Mutating a minibinder against a PadR family regulator

Our target was a PadR family transcriptional regulator from Halomicrobium: MNKRQALLLALLAADDEGTVNGRTRLQKLVFLAQEEFSDDLNASEYEFYPYHYGPFSKDLLNDIEALEQAGLVSERNIDLQRGEKYIYELEDDGRDELRQFLSTLSPSDRQEIEERAELVETNFNDISVSRLLEYVYNQYESYAEESVL

We began with this minibinder, 93 residues folded into three helices: SEERERRREYFALKRRVAKRALRIRRELRRLIESGEAREEAEALLARVERKYAAFRRYIRSIDENPDDVLSNLAFFASEFEALSEEQERLAAR

In silico complex, binder last:
């Protein structure tokens, strides 16, 4: 596990139910964690590009799939009428692995990961993905260039 | 528009309050870990955590209507500023 993968697990862990609803939401939460809640870019960061539903990183999708293959995260299919078919959920093994990994880091690095996750959850938890996209487009207008919306 | 500007201010204030609260928590945990003024730092940390929980409950209970929201967020901002001053005085001992 590396620091940016730990941020993914920490974002899930910060949610009361350990979940994130959909791939688009996950992308936006990580984007905002990097853009609004980081003063230091020492860790590997995801690179985001304008895409159809705002900022997008393929490396982020690859990392979440790797965490799923490792049994740390699960992707569940739920029956949503709006086409939101998937929920990411942090597994018990994922919680344990995150705890172990954070304990190997300097206090500064651990604090950065934990605080980013908590800040994103506090500020953006519970808002719909459409309102989240509206915020991102209003604050980061260059990322609307490839929008299908 | 005026609505768009109020929404931007709402998110900016939320972010500012949350960042300040976590900064205070970080500094108090550092004092507790060092052993300096541990009992006072633990008592202040408990107050910070209670206020932060109240802030989180507030923002989760509201619609994004900006009427009273900005004044209430400004209140929380002033509360955490006062707690920050207490933490700084404690750290200076």

The site was a largely helical surface of the target, rich in glutamates, with hydrophobic patches around F37 and L119 and around F124, I127 and Y135. The binder laid its first helix across it, with further contacts from its second helix and the following loop. Every structure and binding outcome I will describe came from computation, and none from experiment. Each mutant was built on the best design up to that point, which I will call the baseline, and was compared with it.

Let us start with E85A, in the binder's third helix. Next to the baseline, this mutant was predicted to bind about equally well. Neither the glutamate nor the alanine kept any contact with the target, so the lost charge probably mattered little. Elsewhere, binder R4 came to rest against target N138, with no evident benefit. The starting design remained the baseline.

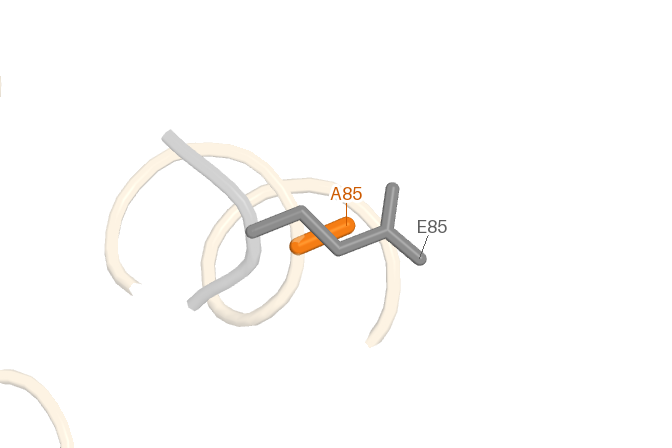
The binder's E85A mutation, old side chain in gray and new in orange, with no target residue, otherwise blue, near enough to draw. Each close-up shows one of several predicted models, with close polar atoms joined by dashes; the text follows the consensus of the predictions, so the two can differ.

With R26Q, in the first helix, predicted affinity fell sharply. The arginine had lain against target Q111 and formed a salt bridge with target E115. Glutamine can still make hydrogen bonds, but it is shorter and has no charge, and the mutant could not be placed on the target with confidence. That suggested the pairing with E115 was important, and R26 stayed.

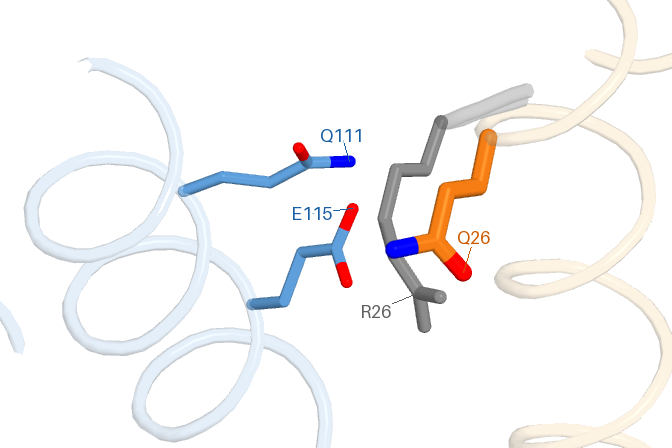
Binder mutation R26Q beside target Q111 and E115.

The next mutant combined R25Y in the first helix with Y52L in the second, and the modelled complex seemed far more loosely bound. Binder R25 had formed a salt bridge with target E118, while binder Y52 leaned on that same glutamate and hydrogen bonded to target T122. The mutations removed both the positive charge at 25 and the hydroxyl at 52, and no reliable binding arrangement emerged. Either loss, or both, could have been responsible.

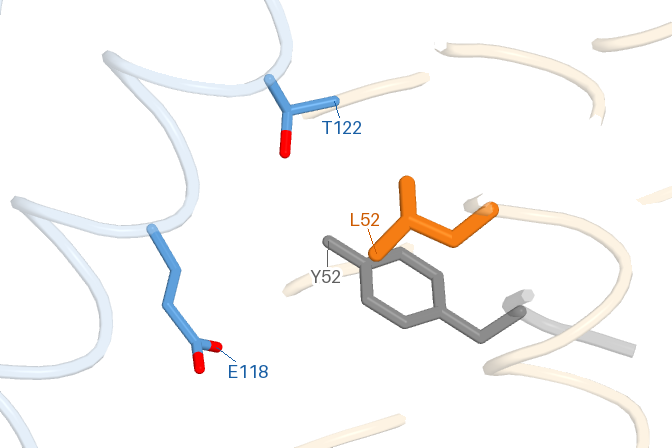
Binder mutation Y52L with target E118 and T122.

The R15L mutant, in the first helix, showed reduced predicted binding. R15 had been a busy residue: it lay against target E36 and F37, formed a salt bridge with E36 and hydrogen bonded to target Y135. Leucine kept the backbone hydrogen bond to target N123 and touched E36, L119 and N123, but its hydrocarbon side chain could not replace the polar interactions. Binder K19 gained a hydrogen bond to the backbone of target E36, while binder K19, L22 and R26 lost their packing against target F37, E118 and Q111, respectively. The disturbance apparently spread along the helix.

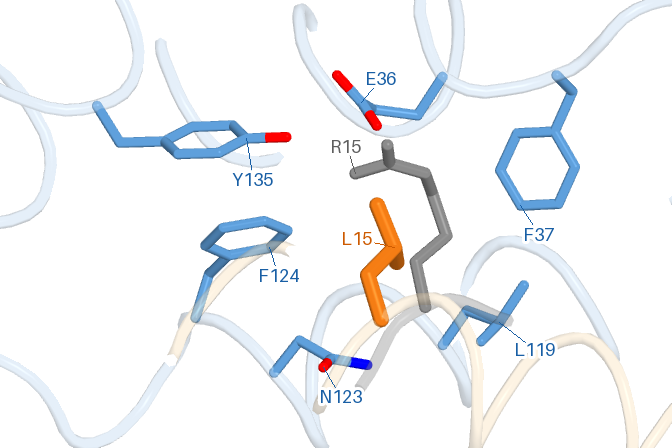
Binder mutation R15L among target E36, F37, L119, N123, F124 and Y135.

R7H and F11V came together, both early in the first helix. Compared with the baseline, this mutant was expected to bind far worse. Binder R7 had formed a salt bridge with target E134, although it also sat near the like charge of target R131. Binder F11 had nestled against target F124, I127 and Y135. Histidine is shorter than arginine and mostly neutral, and valine covers much less surface than a phenyl ring. Both are plausible costs, but the mutant's placement was uncertain, and their effects could not be separated.

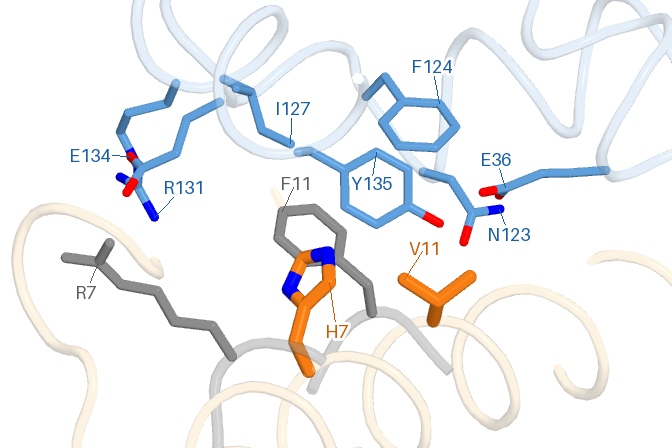
Binder mutations F11V and R7H, with target residues including F124, I127, R131, E134 and Y135.

Following R15N, in the first helix, computed affinity dropped far below the baseline. Asparagine is polar, but it is uncharged and probably too short to reach target E36 and Y135 as the arginine had. There was no trustworthy structure to inspect, so I can only infer that polarity alone was not enough here.

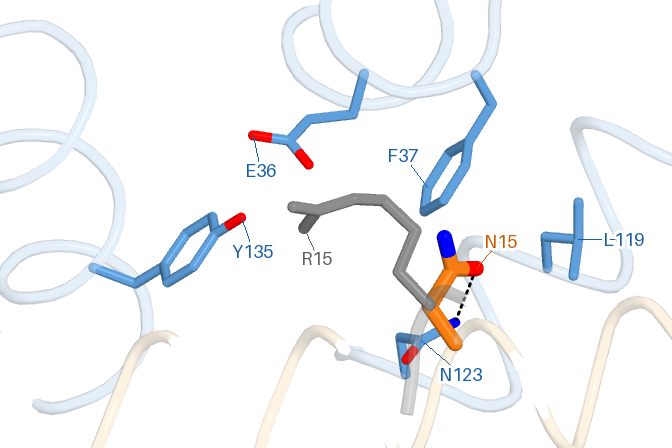
Binder mutation R15N near target E36, F37, L119, N123 and Y135.

With R38E in the second helix and F75Q in the third, the modelled complex seemed more tightly bound. Neither position held a lasting contact with the target, before or after, so the contacts did not explain the result. Reversing a charge and replacing an aromatic ring with an amide might have affected the binder's own fold, but that is speculation, and neither mutation was tried alone. Both were carried into the new baseline.

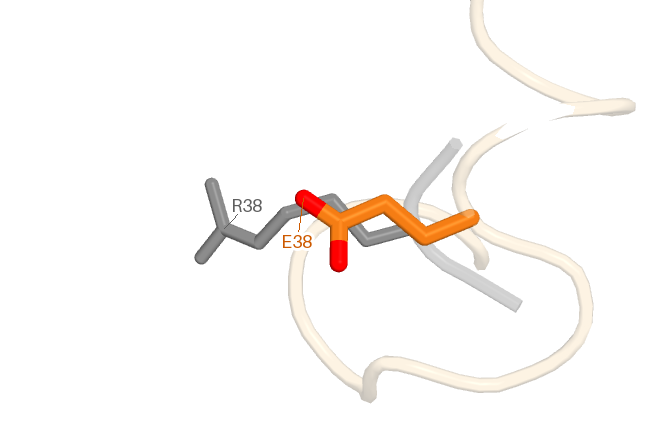
Binder mutation R38E, with no target residue near enough to show.

The mutant carrying K19Y and L22T, both in the first helix, showed weaker predicted binding. Binder K19 had lain across target F37 and L119, whereas tyrosine met only F37. Binder L22 had touched target E115, E118 and L119, whereas the smaller threonine reached only E115. A hydrogen bond from binder R4 to target N138 also disappeared. Notice that both mutated positions let go of L119. Poorer coverage of that leucine is a reasonable explanation, though we cannot divide the blame.

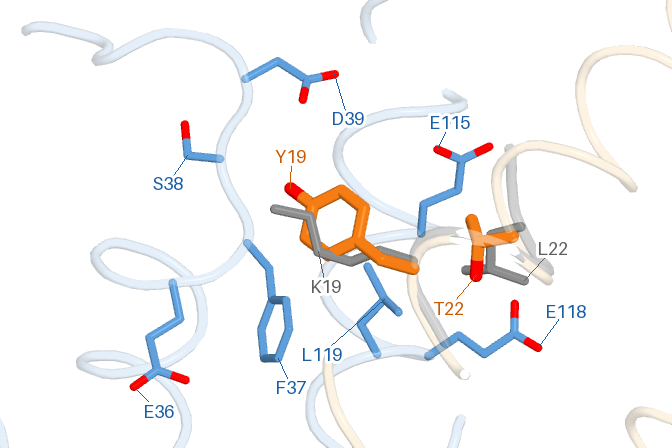
Binder mutations K19Y and L22T, with target residues including F37, E115, E118 and L119.

Then came I59F, in the second helix, which was predicted to bind far worse than the baseline. The isoleucine had only grazed target T122 and D126 in that baseline, and phenylalanine kept just a light touch on D126. So small a change in contacts hardly explained so large a penalty. Perhaps the bulky ring fitted poorly where the second helix approached the target.

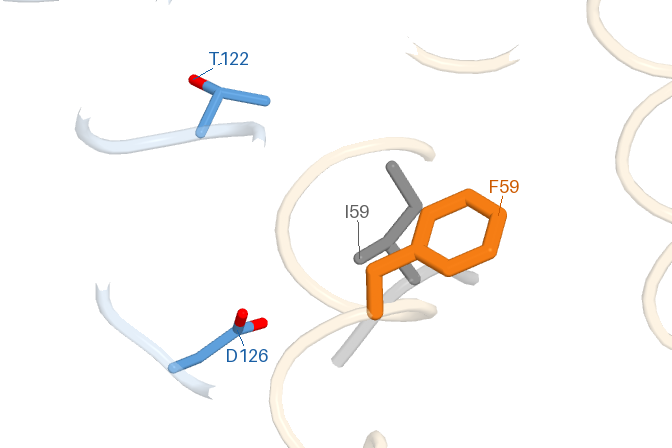
Binder mutation I59F beside target T122 and D126.

After R26L, in the first helix, expected affinity decreased steeply. Leucine might in principle rest against target Q111, but it cannot form the arginine's salt bridge with target E115, and no dependable pose was found. A polar and a hydrophobic replacement had now both fared badly, which pointed to the arginine's charge, its reach, or both.

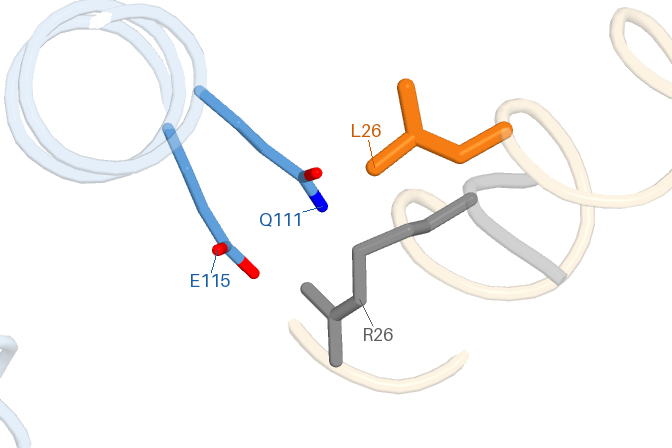
Binder mutation R26L with target Q111 and E115.

With R15H, also in the first helix, the computed complex seemed more loosely held. Histidine stayed against target F37 and preserved the backbone hydrogen bond to target N123, but the salt bridge to E36 and the hydrogen bond to Y135 were gone. Binder Y52 picked up a contact with target E118, which did not make up the difference. All three replacements of R15 had lost ground, probably because none offered a long side chain with a charged, hydrogen-donating tip.

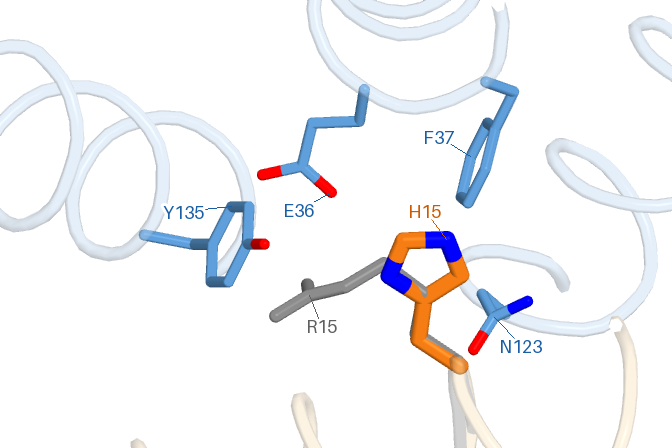
Binder mutation R15H among target E36, F37, N123 and Y135.

A mutant pairing R26Q in the first helix with R60Y in the second showed reduced binding in the prediction. Binder Q26 no longer engaged target Q111 or E115, and position 60 gave up its salt bridges with target D16 and E121. The binder settled into a different pose, where Y60 lay against target F124 and Y135 and hydrogen bonded to the backbone of target N123. The tyrosine had thus found the patch used by binder F11 in the baseline. That may have softened the loss of R26, although R26Q alone had been tested on an earlier baseline. Neither mutation was kept.

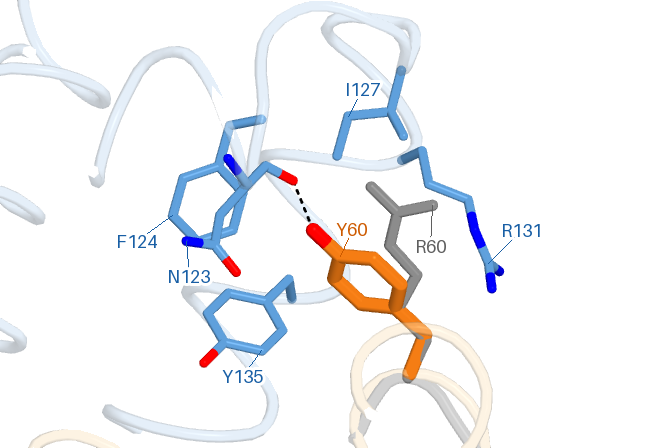
Binder mutation R60Y, with the old binder laid onto the new pose, near target N123, F124, I127, R131 and Y135.

Set against the baseline, F11W in the first helix was computed to bind far worse. Tryptophan touched the same target residues as phenylalanine, namely F124, I127 and Y135, so the contacts alone offered no explanation. My inference is that this patch was sensitive to shape and accommodated the larger ring poorly. The earlier mutant with the smaller valine fitted that reading, although it had also carried R7H.

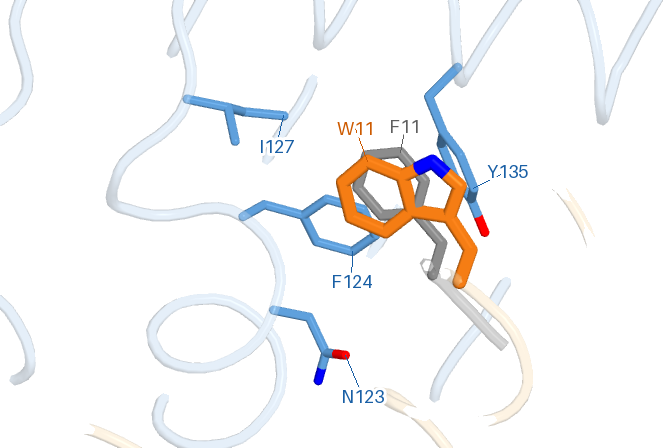
Binder mutation F11W against target N123, F124, I127 and Y135.

Following A18S, in the middle of the first helix, predicted affinity increased. The alanine had only brushed target L119, T122 and N123. Serine added a hydroxyl, and hydrogen bonded to N123, a residue already engaged by binder K14 and R15. It seems there was room for a small polar group with a partner close at hand. The hydrogen bond from binder R4 to target N138 was lost, but the balance was favorable, and A18S joined R38E and F75Q in the baseline.

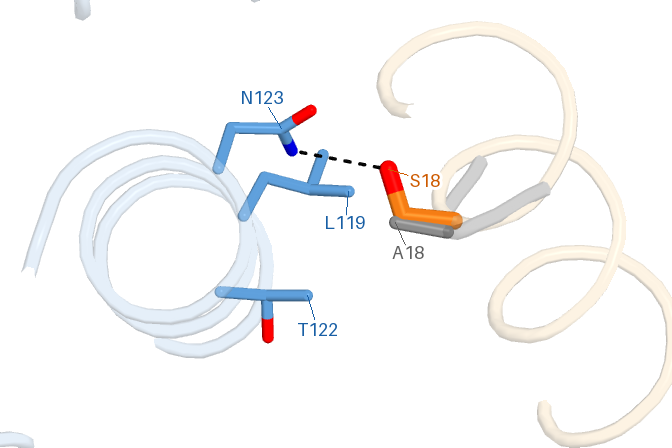
Binder mutation A18S beside target L119, T122 and N123.

With A37I and P66N, both in binder loops, the modelled complex seemed about as tightly bound as before. Neither position engaged the target consistently, with either side chain. Extra hydrophobic bulk in one loop and a freer backbone in the other appeared to be tolerated, and the baseline stayed as it was.

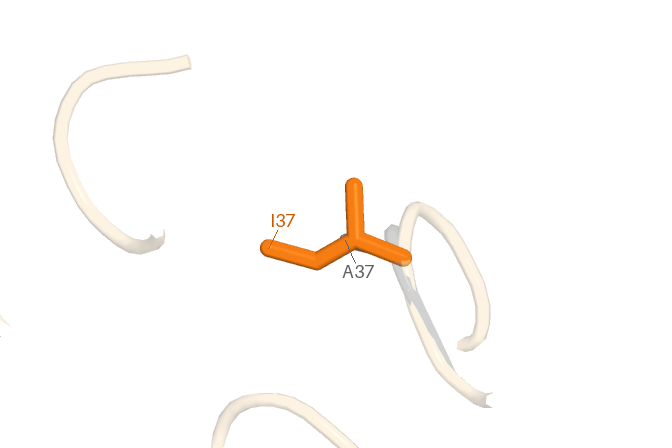
Binder mutation A37I, with no target residue within drawing range.

The mutant with E9R in the first helix and A37I in a loop showed essentially unchanged predicted binding. You might expect an added arginine to help against so acidic a site. But position 9, like position 37, made no persistent contact before or after, so the new charge presumably had no partner within reach. These mutations were left behind.

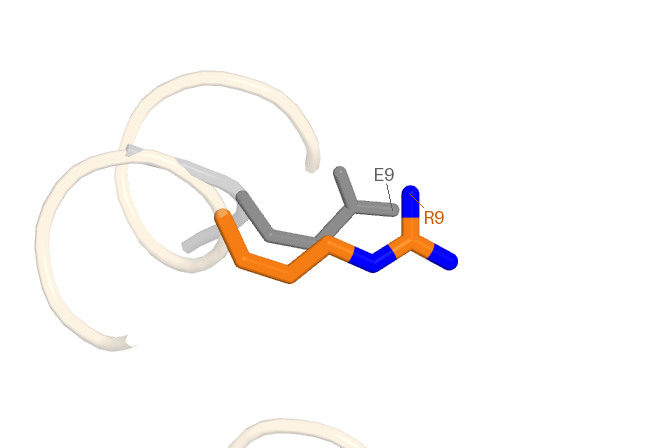
Binder mutation E9R, with no target residue close enough to appear.

A91Q, near the end of the third helix, was expected to bind about as well as the baseline. Neither alanine nor glutamine held on to the target. A salt bridge appeared between binder R60 and target D16, but it brought no clear advantage, and the mutation was not kept.

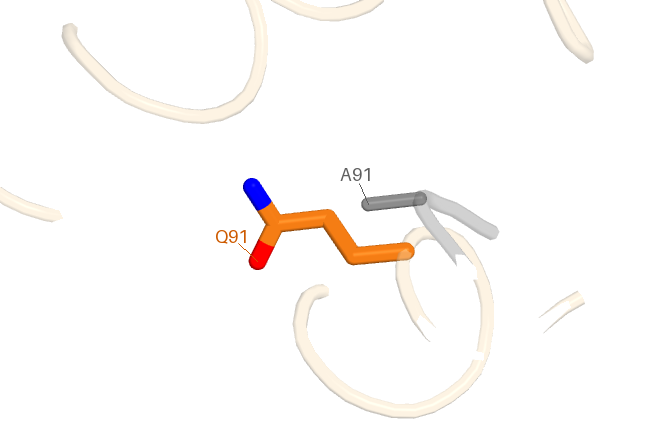
Binder mutation A91Q, with no target residue near enough to draw.

When the loop mutation P66N was combined with A91Q in the third helix, computed affinity was roughly maintained. Both positions again lacked any stable contact with the target. This agreed with the earlier mutants containing them, and the baseline did not change.

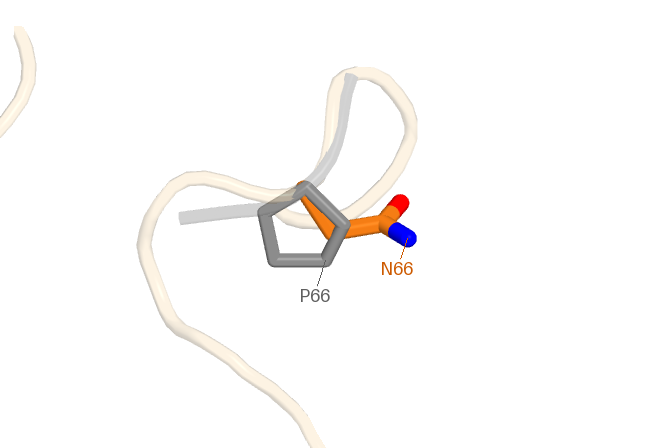
Binder mutation P66N, with no target residue close enough to show.

So the best design carried A18S, R38E and F75Q. It was predicted to bind far better than the starting design, and its interface was modelled with confidence.

Here is its sequence: SEERERRREYFALKRRVSKRALRIRRELRRLIESGEAEEEAEALLARVERKYAAFRRYIRSIDENPDDVLSNLAQFASEFEALSEEQERLAAR

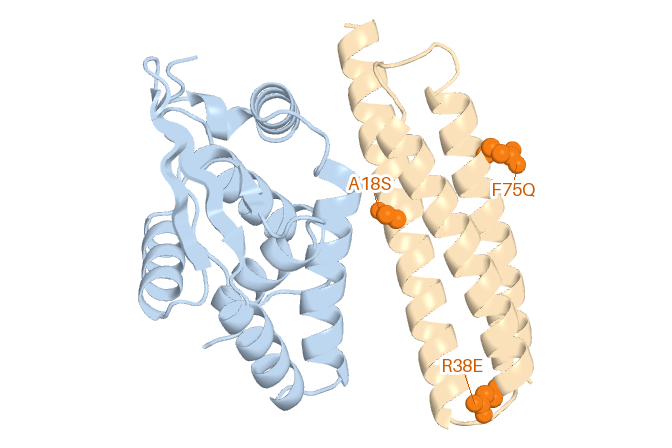
The whole final complex, target in pale blue and binder in pale orange, with the side chains changed by A18S, R38E and F75Q as orange spheres.

What, then, did this target want? The predictions favored a first helix that matched its alternating acidic and hydrophobic patches. That meant arginine at binder position 15 for target E36 and Y135, arginine at 26 for target E115, phenylalanine at 11 for target F124, I127 and Y135, and a small hydrogen-bonding serine at 18 for target N123.

On the less direct evidence of paired mutations, the predictions also favored keeping binder K19 and L22 over target L119, binder Y52 beside target T122, and binder R7, R25 and R60 opposite target E134, E118 and E121. Away from the interface, they preferred binder E38 and Q75 as a pair, for reasons that remained unclear, while the other mutations there made little difference. The things to avoid, by these predictions, were shorter or neutral side chains at binder positions 15 and 26, and bulkier aromatic ones at 11 and 59.